# Nanobody mutants against an N-acetyltransferase domain-containing protein

The target was an N-acetyltransferase domain-containing protein from leotiomyceta.

Target sequence: MAHMSSQTWQRDDFYISTDSSSIPLQQLNELFGQEDFSWGKPLAESQLRAMMDSSVCFALFKGHPSAAAPQLVGLGRWITDHVTVVYVNDIYVNKEYRGMGLARWMLECMDDKLKMLPDLRGTIMIVEKDTPTEQLYRKHFAMEDLAAPSILLDRKGPGSTS

Starting nanobody, numbered sequentially along the chain: EVQLLESGGGLVQAGDSLRLSCAASGRTFSIGKMGWFRQAPGKEREFVAAIYWKDGSTYYADSVKGRFTISRDNAKNTVYLQMNSLKPEDTAIYYCAAREPVHGLMQAGGVEYRYWGQGTQVTVSS

Structure prediction before any mutation:
């Protein structure tokens, strides 16, 4: 199976990496345990590893990539076959680092990787309607409404927080 | 379309207990979580506690863990904040907040509460 190469982007005192081995599991679960991470919850470490191994994780760190102790401050995650479809999930930046353009920067990094998929049929995400976050994705990630006559159907699983 | 009304604030001494209530009215079937925030003079509003409506999961700020307990009464659409071992540092206006459920596959950079009460003053004297 073709595997997208890991990549690192740097800006100011932050970096984004797609190297899943660089993500500290405890810090990832602390991120999932934040009160305002309302769509999910921490996972048992074995399930957390399985999730990461089946995803492309855009991990946002504070500091420099050469630092001995990484500080995870945000995440974006793709579920994908690396060829035809990307589902974007778990975009989150810790509250103390918001308002610095970091989510927008993460979307730019994602766009770089999407351009490497010549057979991509589409990119999907679910966003809260009528929010600044929706406008961010429309303006800076080229997301549009699902074209008629198509609709999105879903089925809640046992892990749903709603 | 959801209105929130706090009650139970007041003046107490350090070490005392106090129970705040927040009654929700309007389209209450749309509530997914409710919580409490507080704001001391000259400080930013800070998170205190929250409870998810579906499964009752609770969250607390580190500064109140072990002293405060959030609970709910679904029949009355009311949440409570039991505040024990009160300290002068707990002095603030306490605000109730609520929001709709968030889809488990939703993409957001931290989901804001949408409905807010007017606040109730808690003053803890030393």
């Amino acid at each position: 199976m073709a595997h997208m190469s890991s990549q690192t982007w740097q800006r100011d005192d932050f970096y984004i990496s797609t190297d899943s081995s660089s993500i500290p599991l405890q810090q990832l679960n602390e991120l999932f345990g934040q009160e305002d991470f309302s769509w999910g919850k921490p996972l048992a470490e074995s399930q957390l590893r399985a999730m990461m191994d089946s995803s492309v994780c855009f991990a946002l760190f504070k500091g420099h990539p050469s630092a001995a102790a990484p500080q995870l401050v945000g995440l974006g995650r793709w579920i994908t076959d690396h060829v035809t479809v990307v589902y974007v999930n778990d975009i989150y930046v810790n509250k103390e680092y918001r308002g610095m353009g970091l989510a927008r920067w993460m979307l730019e990094c994602m766009d770089d990787k999407l351009k490497m998929l010549p057979d991509l049929r589409g990119t999907i995400m679910i966003v809260e309607k009528d929010t600044p976050t929706e406008q961010l994705y429309r303006k800076h990630f080229a997301m549009e409404d699902l074209a008629a006559p198509s609709i999105l159907l879903d089925r809640k699983g046992p892990g749903s927080t709603s | 379309e959801v209105q929130l009304l706090e009650s139970g604030g007041g003046l107490v001494q350090a070490g005392d207990s106090l129970r705040l209530s927040c009654a929700a009215s309007g389209r209450t079937f749309s509530i997914g979580k409710m919580g409490w925030f507080r704001q001391a003079p000259g400080k930013e509003r800070e998170f205190v506690a929250a409870i998810y409506w579906k499964d009752g999961s609770t969250y607390y700020a580190d500064s109140v863990k072990g002293r405060f307990t959030i609970s709910r009464d679904n029949a009355k659409n009311t949440v409570y904040l039991q505040m024990n071992s009160l300290k002068p540092e707990d002095t603030a206006i306490y605000y109730c907040a609520a929001r709709e459920p968030v889809h488990g596959l939703m993409q957001a950079g931290g989901v804001e509460y949408r409905y807010w009460g007017q606040g109730t003053q808690v003053t803890v004297s030393s």

All structures and binding outcomes below were computed, not measured.

## 1. Gln107Arg

Gln107, in the binder's CDR3, hydrogen-bonded to the target's Val88–Asn89–Asp90 backbone and lay against Met125, Ile126 and Tyr137. There was reason to expect that Gln107Arg would weaken binding relative to the starting design, the current lead. The mutant could not be reliably placed on the target. This enclosed site probably could not accommodate a longer, charged side chain.

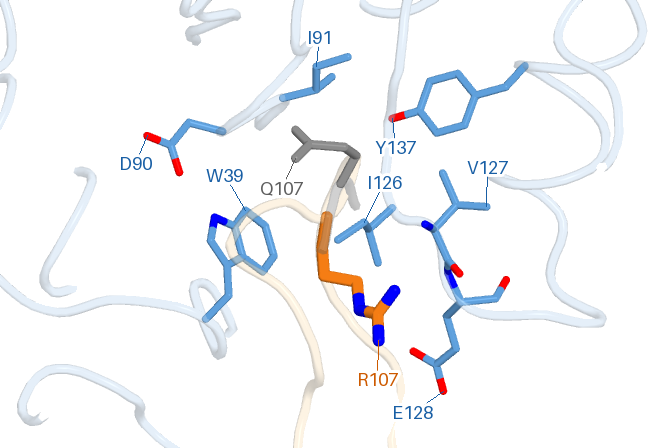
Gln107Arg near target Asp90, Ile126 and Tyr137, with the old side chain gray, the new one orange and target residues blue. Each close-up shows one of several predicted models, with close polar atoms joined by dashes; the discussion ignores those that don't recur across predictions.

## 2. Tyr52Asn/Lys54Val/Asp55Asn/Gly109Asn

In CDR2, Tyr52 hydrogen-bonded to target Glu35 and Ser38, Lys54 bonded to the Ser162 backbone, and Asp55 formed a salt bridge with Lys41. The backbone of Gly109, in CDR3, bonded to target Arg98. For predicted binding, the set was inconsequential. Asn52 made no stable contact and Asn55 only grazed target Lys41, but Val54 met Thr161 and Asn109 bonded to Asp36 and Ser38. Gains may have offset losses.

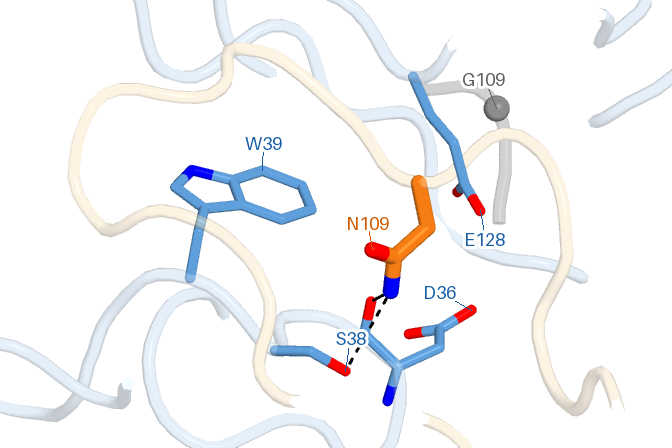
Gly109Asn near target Asp36, Ser38 and Trp39, with the old binder overlaid on the new pose.

## 3. Leu105Met

Leu105, in CDR3, rested against target Ile126 and made a backbone hydrogen bond to Tyr87. The mutant was predicted to bind about as strongly as the current lead. Met105 lost the contact with target Ile126 but kept the backbone bond, suggesting that the lost contact contributed little.

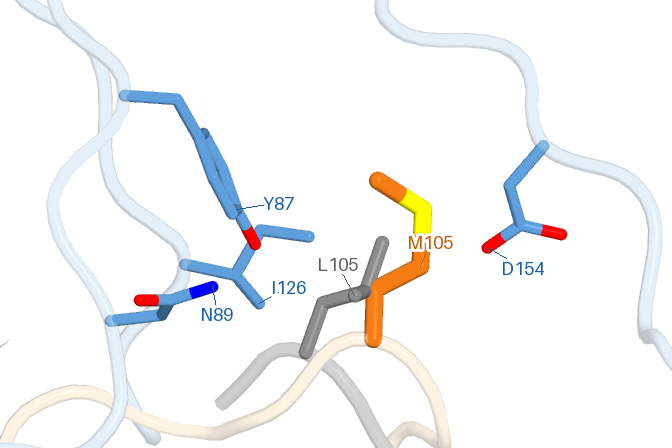
Leu105Met near target Tyr87 and Ile126.

## 4. Tyr52Trp/Arg99Tyr/Leu105Ile/Gly110Thr

Tyr52 engaged target Glu35 and Ser38, while in CDR3 Arg99 paired with Glu128, Leu105 met Tyr87 and Ile126, and Gly110 skimmed Asp36, Trp39, Tyr92 and Arg98. There was reason to expect much weaker binding from these mutations. No dependable complex emerged. Removing the Arg99 salt bridge may have contributed, but no mutation was isolated.

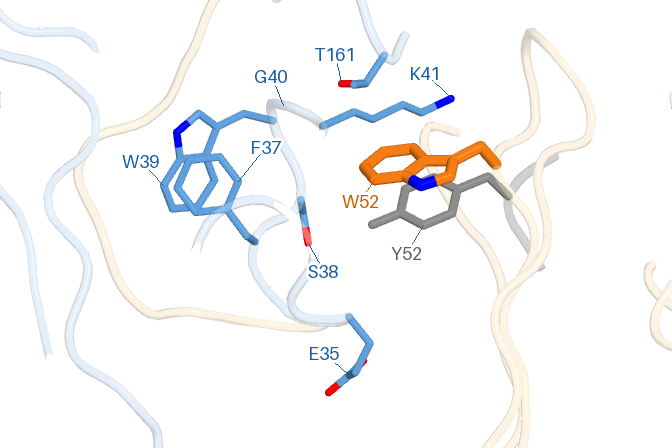
Tyr52Trp near target Glu35, Ser38 and Lys41.

## 5. Lys33Gly/Ser57Thr/Tyr59Trp/Arg99Leu

Lys33, in CDR1, and Arg99 formed salt bridges with target Glu35 and Glu128, respectively. In CDR2, Ser57 bonded to target Lys41 and Tyr59 lay against Glu35. For predicted binding, the combination was very harmful. Its binding position was uncertain. Losing the positive partners of both target glutamates was a plausible cause, although the CDR2 changes could also have mattered.

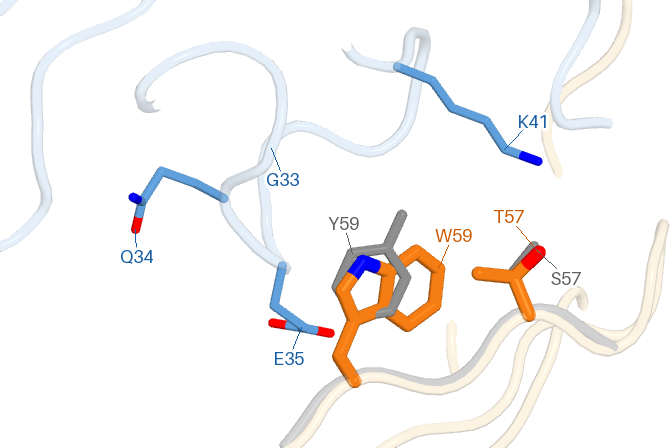
Tyr59Trp and Ser57Thr near target Glu35 and Lys41, with the mutant overlaid on the earlier pose.

## 6. Gly109His

Gly109 reached target Arg98 through its backbone. The mutant's computed binding matched that of the current lead. His109 kept that bond, added hydrogen bonds to target Val93 and Tyr137, and lay against Ile91 and Ala103. The position evidently had room for a ring, though losses at binder Leu105 and Gln107 may have cancelled any benefit.

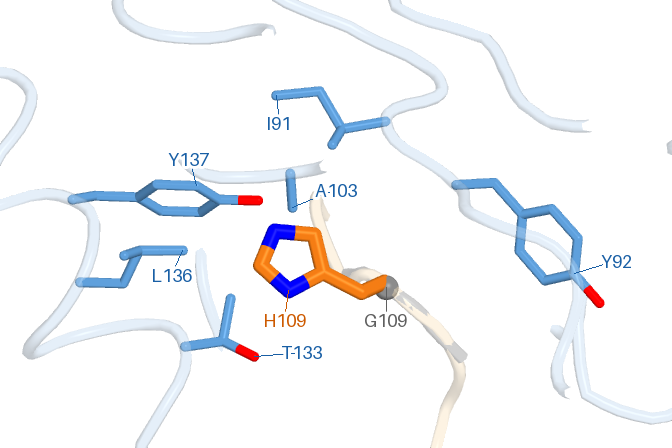
Gly109His near target Ile91, Ala103 and Tyr137.

## 7. Pro101Asn/His103Ile/Gly104Ile/Gly110Phe

In CDR3, Pro101 touched target Ser162, His103 hydrogen-bonded to Asp154, and Gly104 and Gly110 both brushed Trp39. There was reason to expect that the set would weaken binding. The mutant had no well-defined placement. Isoleucine could not supply the histidine's side-chain hydrogen bond, and replacing proline and glycines may have reshaped the loop, but these effects could not be separated.

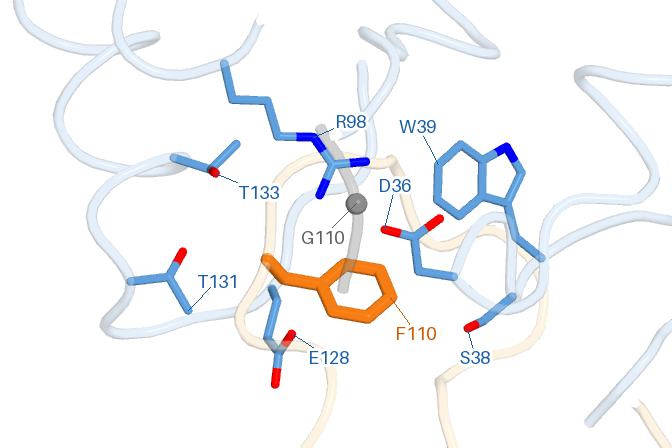
Gly110Phe near target Asp36, Trp39 and Arg98, with the mutant overlaid on the earlier pose.

## 8. Tyr52Arg

Tyr52 hydrogen-bonded to target Ser38 and the Glu35 backbone. For predicted binding, Tyr52Arg was beneficial, and the mutant became the current lead. Arg52 stayed against target Ser38 and bonded to the backbone of Phe37 and Gly40. Its flexible side chain, tipped with hydrogen-bond donors, probably suited this loop's carbonyls better than a rigid ring did.

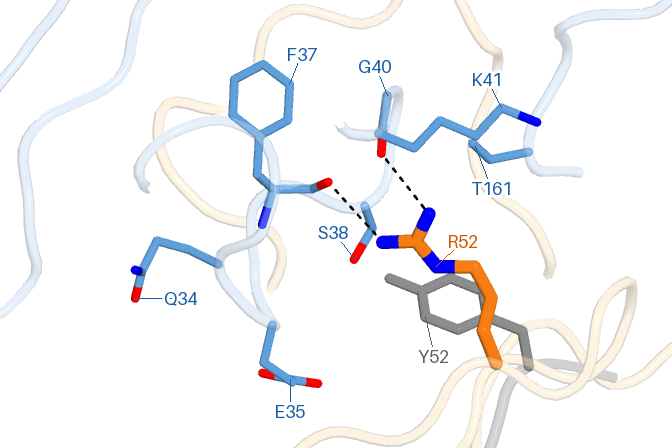
Tyr52Arg near target Phe37, Ser38 and Gly40.

## 9. Gly110Phe

Gly110 made only glancing contact with target Asp36, Trp39, Tyr92 and Arg98. The mutant was predicted to bind about as well as the current lead, which was retained. Phe110 settled against target Asp36, Tyr92 and Arg98, while binder Tyr59 and Val102 lost contacts. The ring appeared to fit without adding net benefit.

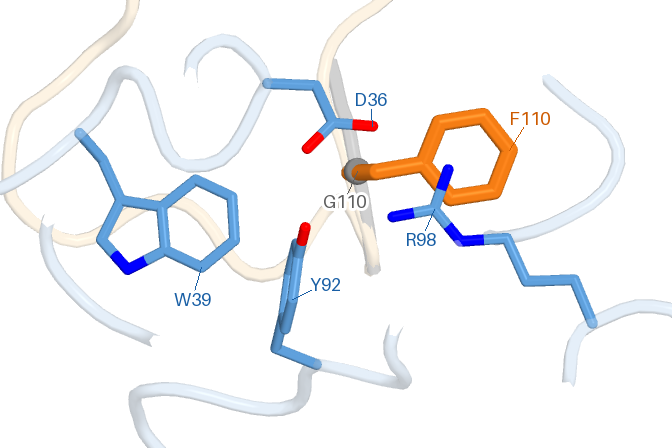
Gly110Phe near target Asp36, Tyr92 and Arg98.

## 10. Gly109Thr

Gly109 still made its backbone bond to target Arg98. There was reason to expect that Gly109Thr would make binding neither stronger nor weaker. Thr109 lost that bond and only grazed nearby target residues, including Trp39 and Thr133, so the bond seemed dispensable. The current lead kept glycine.

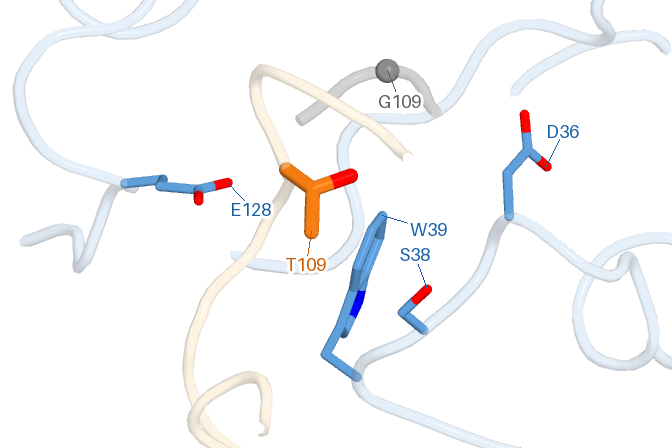
Gly109Thr near target Asp36, Ser38 and Trp39, with the old binder overlaid on the new pose.

## 11. Ala50Asn

Ala50, in CDR2, sat against target Glu35. For predicted binding, Ala50Asn was harmful. Asn50 gained a hydrogen bond to that glutamate, but binder Val111 lost its contacts with target Asp36 and Ser38. The larger side chain may have crowded a glutamate that already had polar partners.

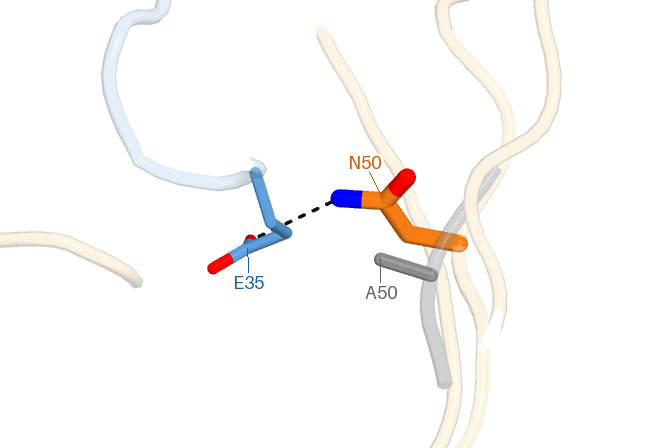
Ala50Asn beside target Glu35.

## 12. Tyr59Lys

Tyr59 lay along target Gln34 and Glu35. The mutant was predicted to bind more weakly than the current lead. Lys59 bonded to the target's Gly33 backbone but formed no salt bridge with Glu35, and binder Arg52 lost contact with target Phe37 and Ser38. The ring probably supported this patch better than a flexible chain.

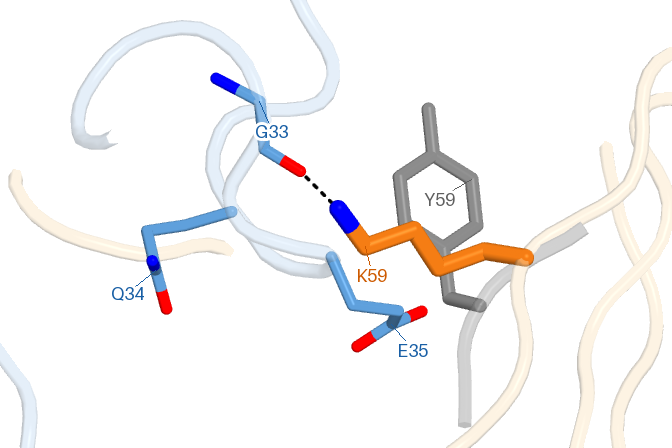
Tyr59Lys near target Gly33, Gln34 and Glu35.

## 13. Arg52Gly/Tyr59Thr/Leu105Tyr/Gly110Asp

Arg52 bonded to target Phe37 and Gly40, Tyr59 covered Gln34 and Glu35, Leu105 met Tyr87 and Ile126, and Gly110 lay near Asp36. There was reason to expect far weaker binding from this set. No trustworthy arrangement was found. Stripping large side chains from CDR2 and placing an acid near target Asp36 were both possible causes.

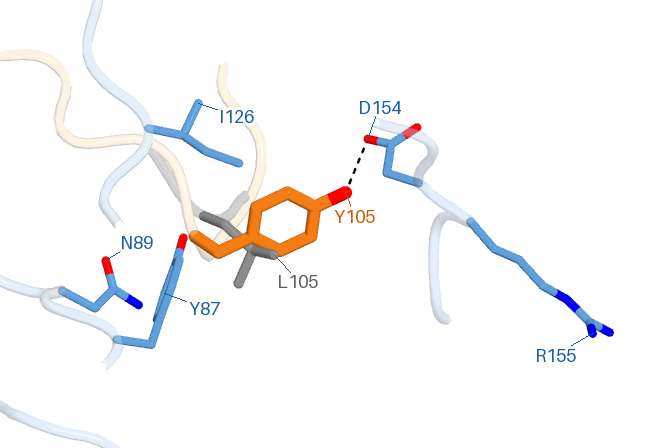
Leu105Tyr near target Tyr87, Ile126 and Asp154.

## 14. Gly104Asp/Gln107Ala/Gly109Thr/Gly110Phe

Gly104 brushed target Trp39, Gln107 bonded to Asn89, Asp90, Ile91 and Ile126, Gly109 bonded to Arg98, and Gly110 skimmed Asp36 and its surroundings. For predicted binding, the combination was beneficial, and it joined Arg52 in the current lead.

Asp104 hydrogen-bonded to the target's terminal Ser160, Thr161 and Ser162. Ala107 nestled among target Val88, Ile91, Met125 and Tyr137, keeping the backbone bond to Ile126. Thr109 bonded to target Ile91, Val93 and Thr133, and Phe110 lay against Asp36 and Arg98. Since Gly109Thr and Gly110Phe had each appeared neutral alone, the gain probably involved Asp104, Ala107 or cooperation among the mutations.

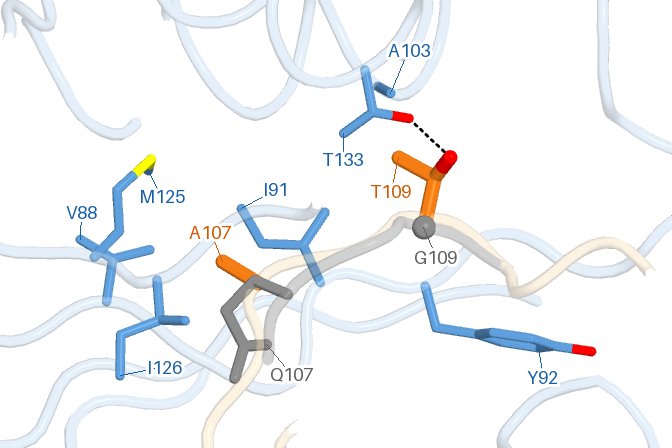
Gln107Ala and Gly109Thr near target Val88, Ile91, Met125 and Thr133.

## 15. Arg52Tyr

Arg52 touched target Ser38 and bonded to the Phe37 and Gly40 backbone. This reversion was predicted to bind more weakly than the current lead. Tyr52 bonded to target Ser38 but made neither backbone bond, supporting the inference that those bonds underlay arginine's advantage.

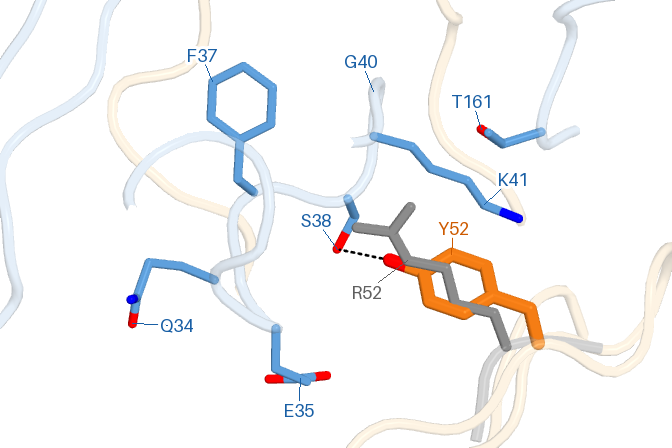
Arg52Tyr near target Phe37, Ser38 and Gly40.

## 16. Lys33Arg/Arg52Ile/Pro101Met/Leu105Ser

Lys33 engaged target Glu35 and Ser38, Arg52 bonded to Phe37 and Gly40, Pro101 touched Ser162, and Leu105 met Tyr87. There was reason to expect that these mutations would greatly weaken binding. Arg33, Met101 and Ser105 retained target Glu35, Ser162 and Tyr87, respectively, but Ile52 merely grazed Thr161, and binder Val102 lost target Ser38 and Trp39. Losing Arg52 probably contributed, though it may not have explained the whole decline.

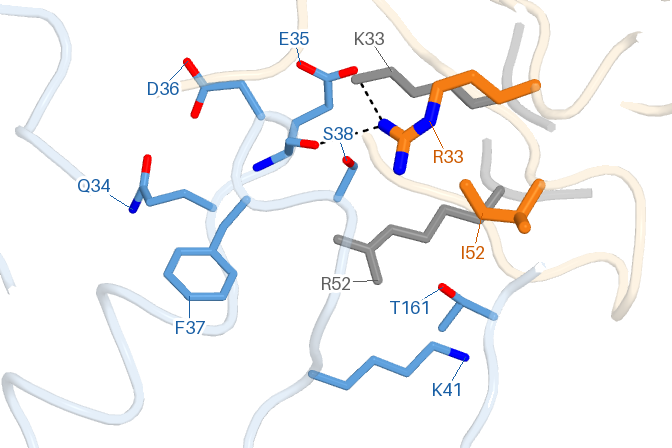
Arg52Ile and Lys33Arg near target Glu35, Phe37 and Ser38.

## 17. Asp55Ile

Asp55, which began in a salt bridge with target Lys41, now scarcely reached it. For predicted binding, Asp55Ile was beneficial, and the mutant became the current lead. Ile55 rested against target Thr161, while binder Arg52 traded its bond to target Phe37 for bonds to Thr161 and the Ser38 backbone. Replacing an underused charge with a nonpolar contact probably helped seat the target's tail.

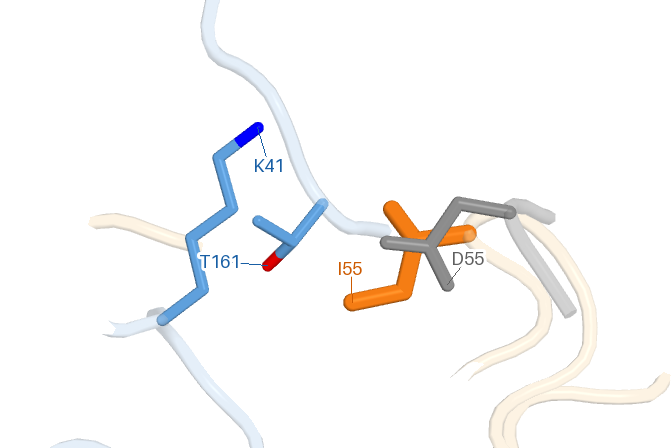
Asp55Ile near target Lys41 and Thr161.

## Final design and target preferences

The best design carried Tyr52Arg/Asp55Ile/Gly104Asp/Gln107Ala/Gly109Thr/Gly110Phe. It was predicted to bind far more strongly than the starting nanobody, with a confidently modelled interface.

Final sequence: EVQLLESGGGLVQAGDSLRLSCAASGRTFSIGKMGWFRQAPGKEREFVAAIRWKIGSTYYADSVKGRFTISRDNAKNTVYLQMNSLKPEDTAIYYCAAREPVHDLMAATFVEYRYWGQGTQVTVSS

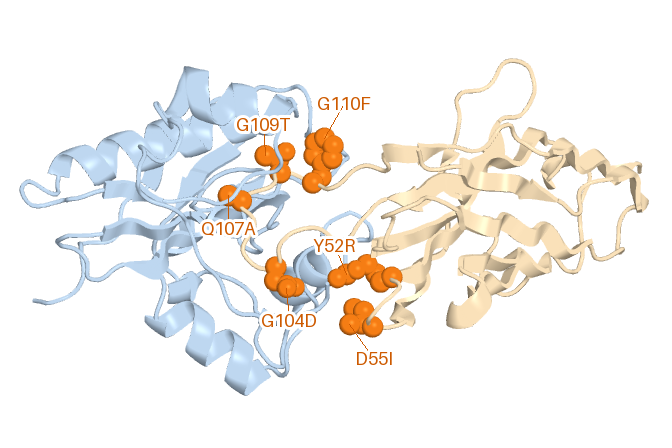
The final complex, with the target pale blue, the binder pale orange and side chains that differ from the start as orange spheres.

At the target's Gln34–Gly40 loop, the predictions favored a binder with arginine at 52 for backbone hydrogen bonds, a small residue at 50 and an aromatic ring at 59. Binder Lys33 and Tyr113 supplied polar partners for target Glu35. Elsewhere, Arg99 and Arg114 paired with target Glu128 and His103 bonded to Asp154, although these roles were never tested singly.

At the target's Ser160–Ser162 tail, the predictions favored nonpolar isoleucine at binder position 55 and, as part of a combination, a hydrogen-bond acceptor such as aspartate at 104. Binder residues 105–111 relied heavily on backbone hydrogen bonds, with alanine or glutamine fitting at 107 and room for larger side chains at 109 and 110.

The predictions argued against arginine at binder position 107, asparagine at 50, lysine at 59 and, less conclusively, sets of mutations that removed Lys33 or Arg99. An added contact offered no predicted gain in several mutants that lost contacts elsewhere.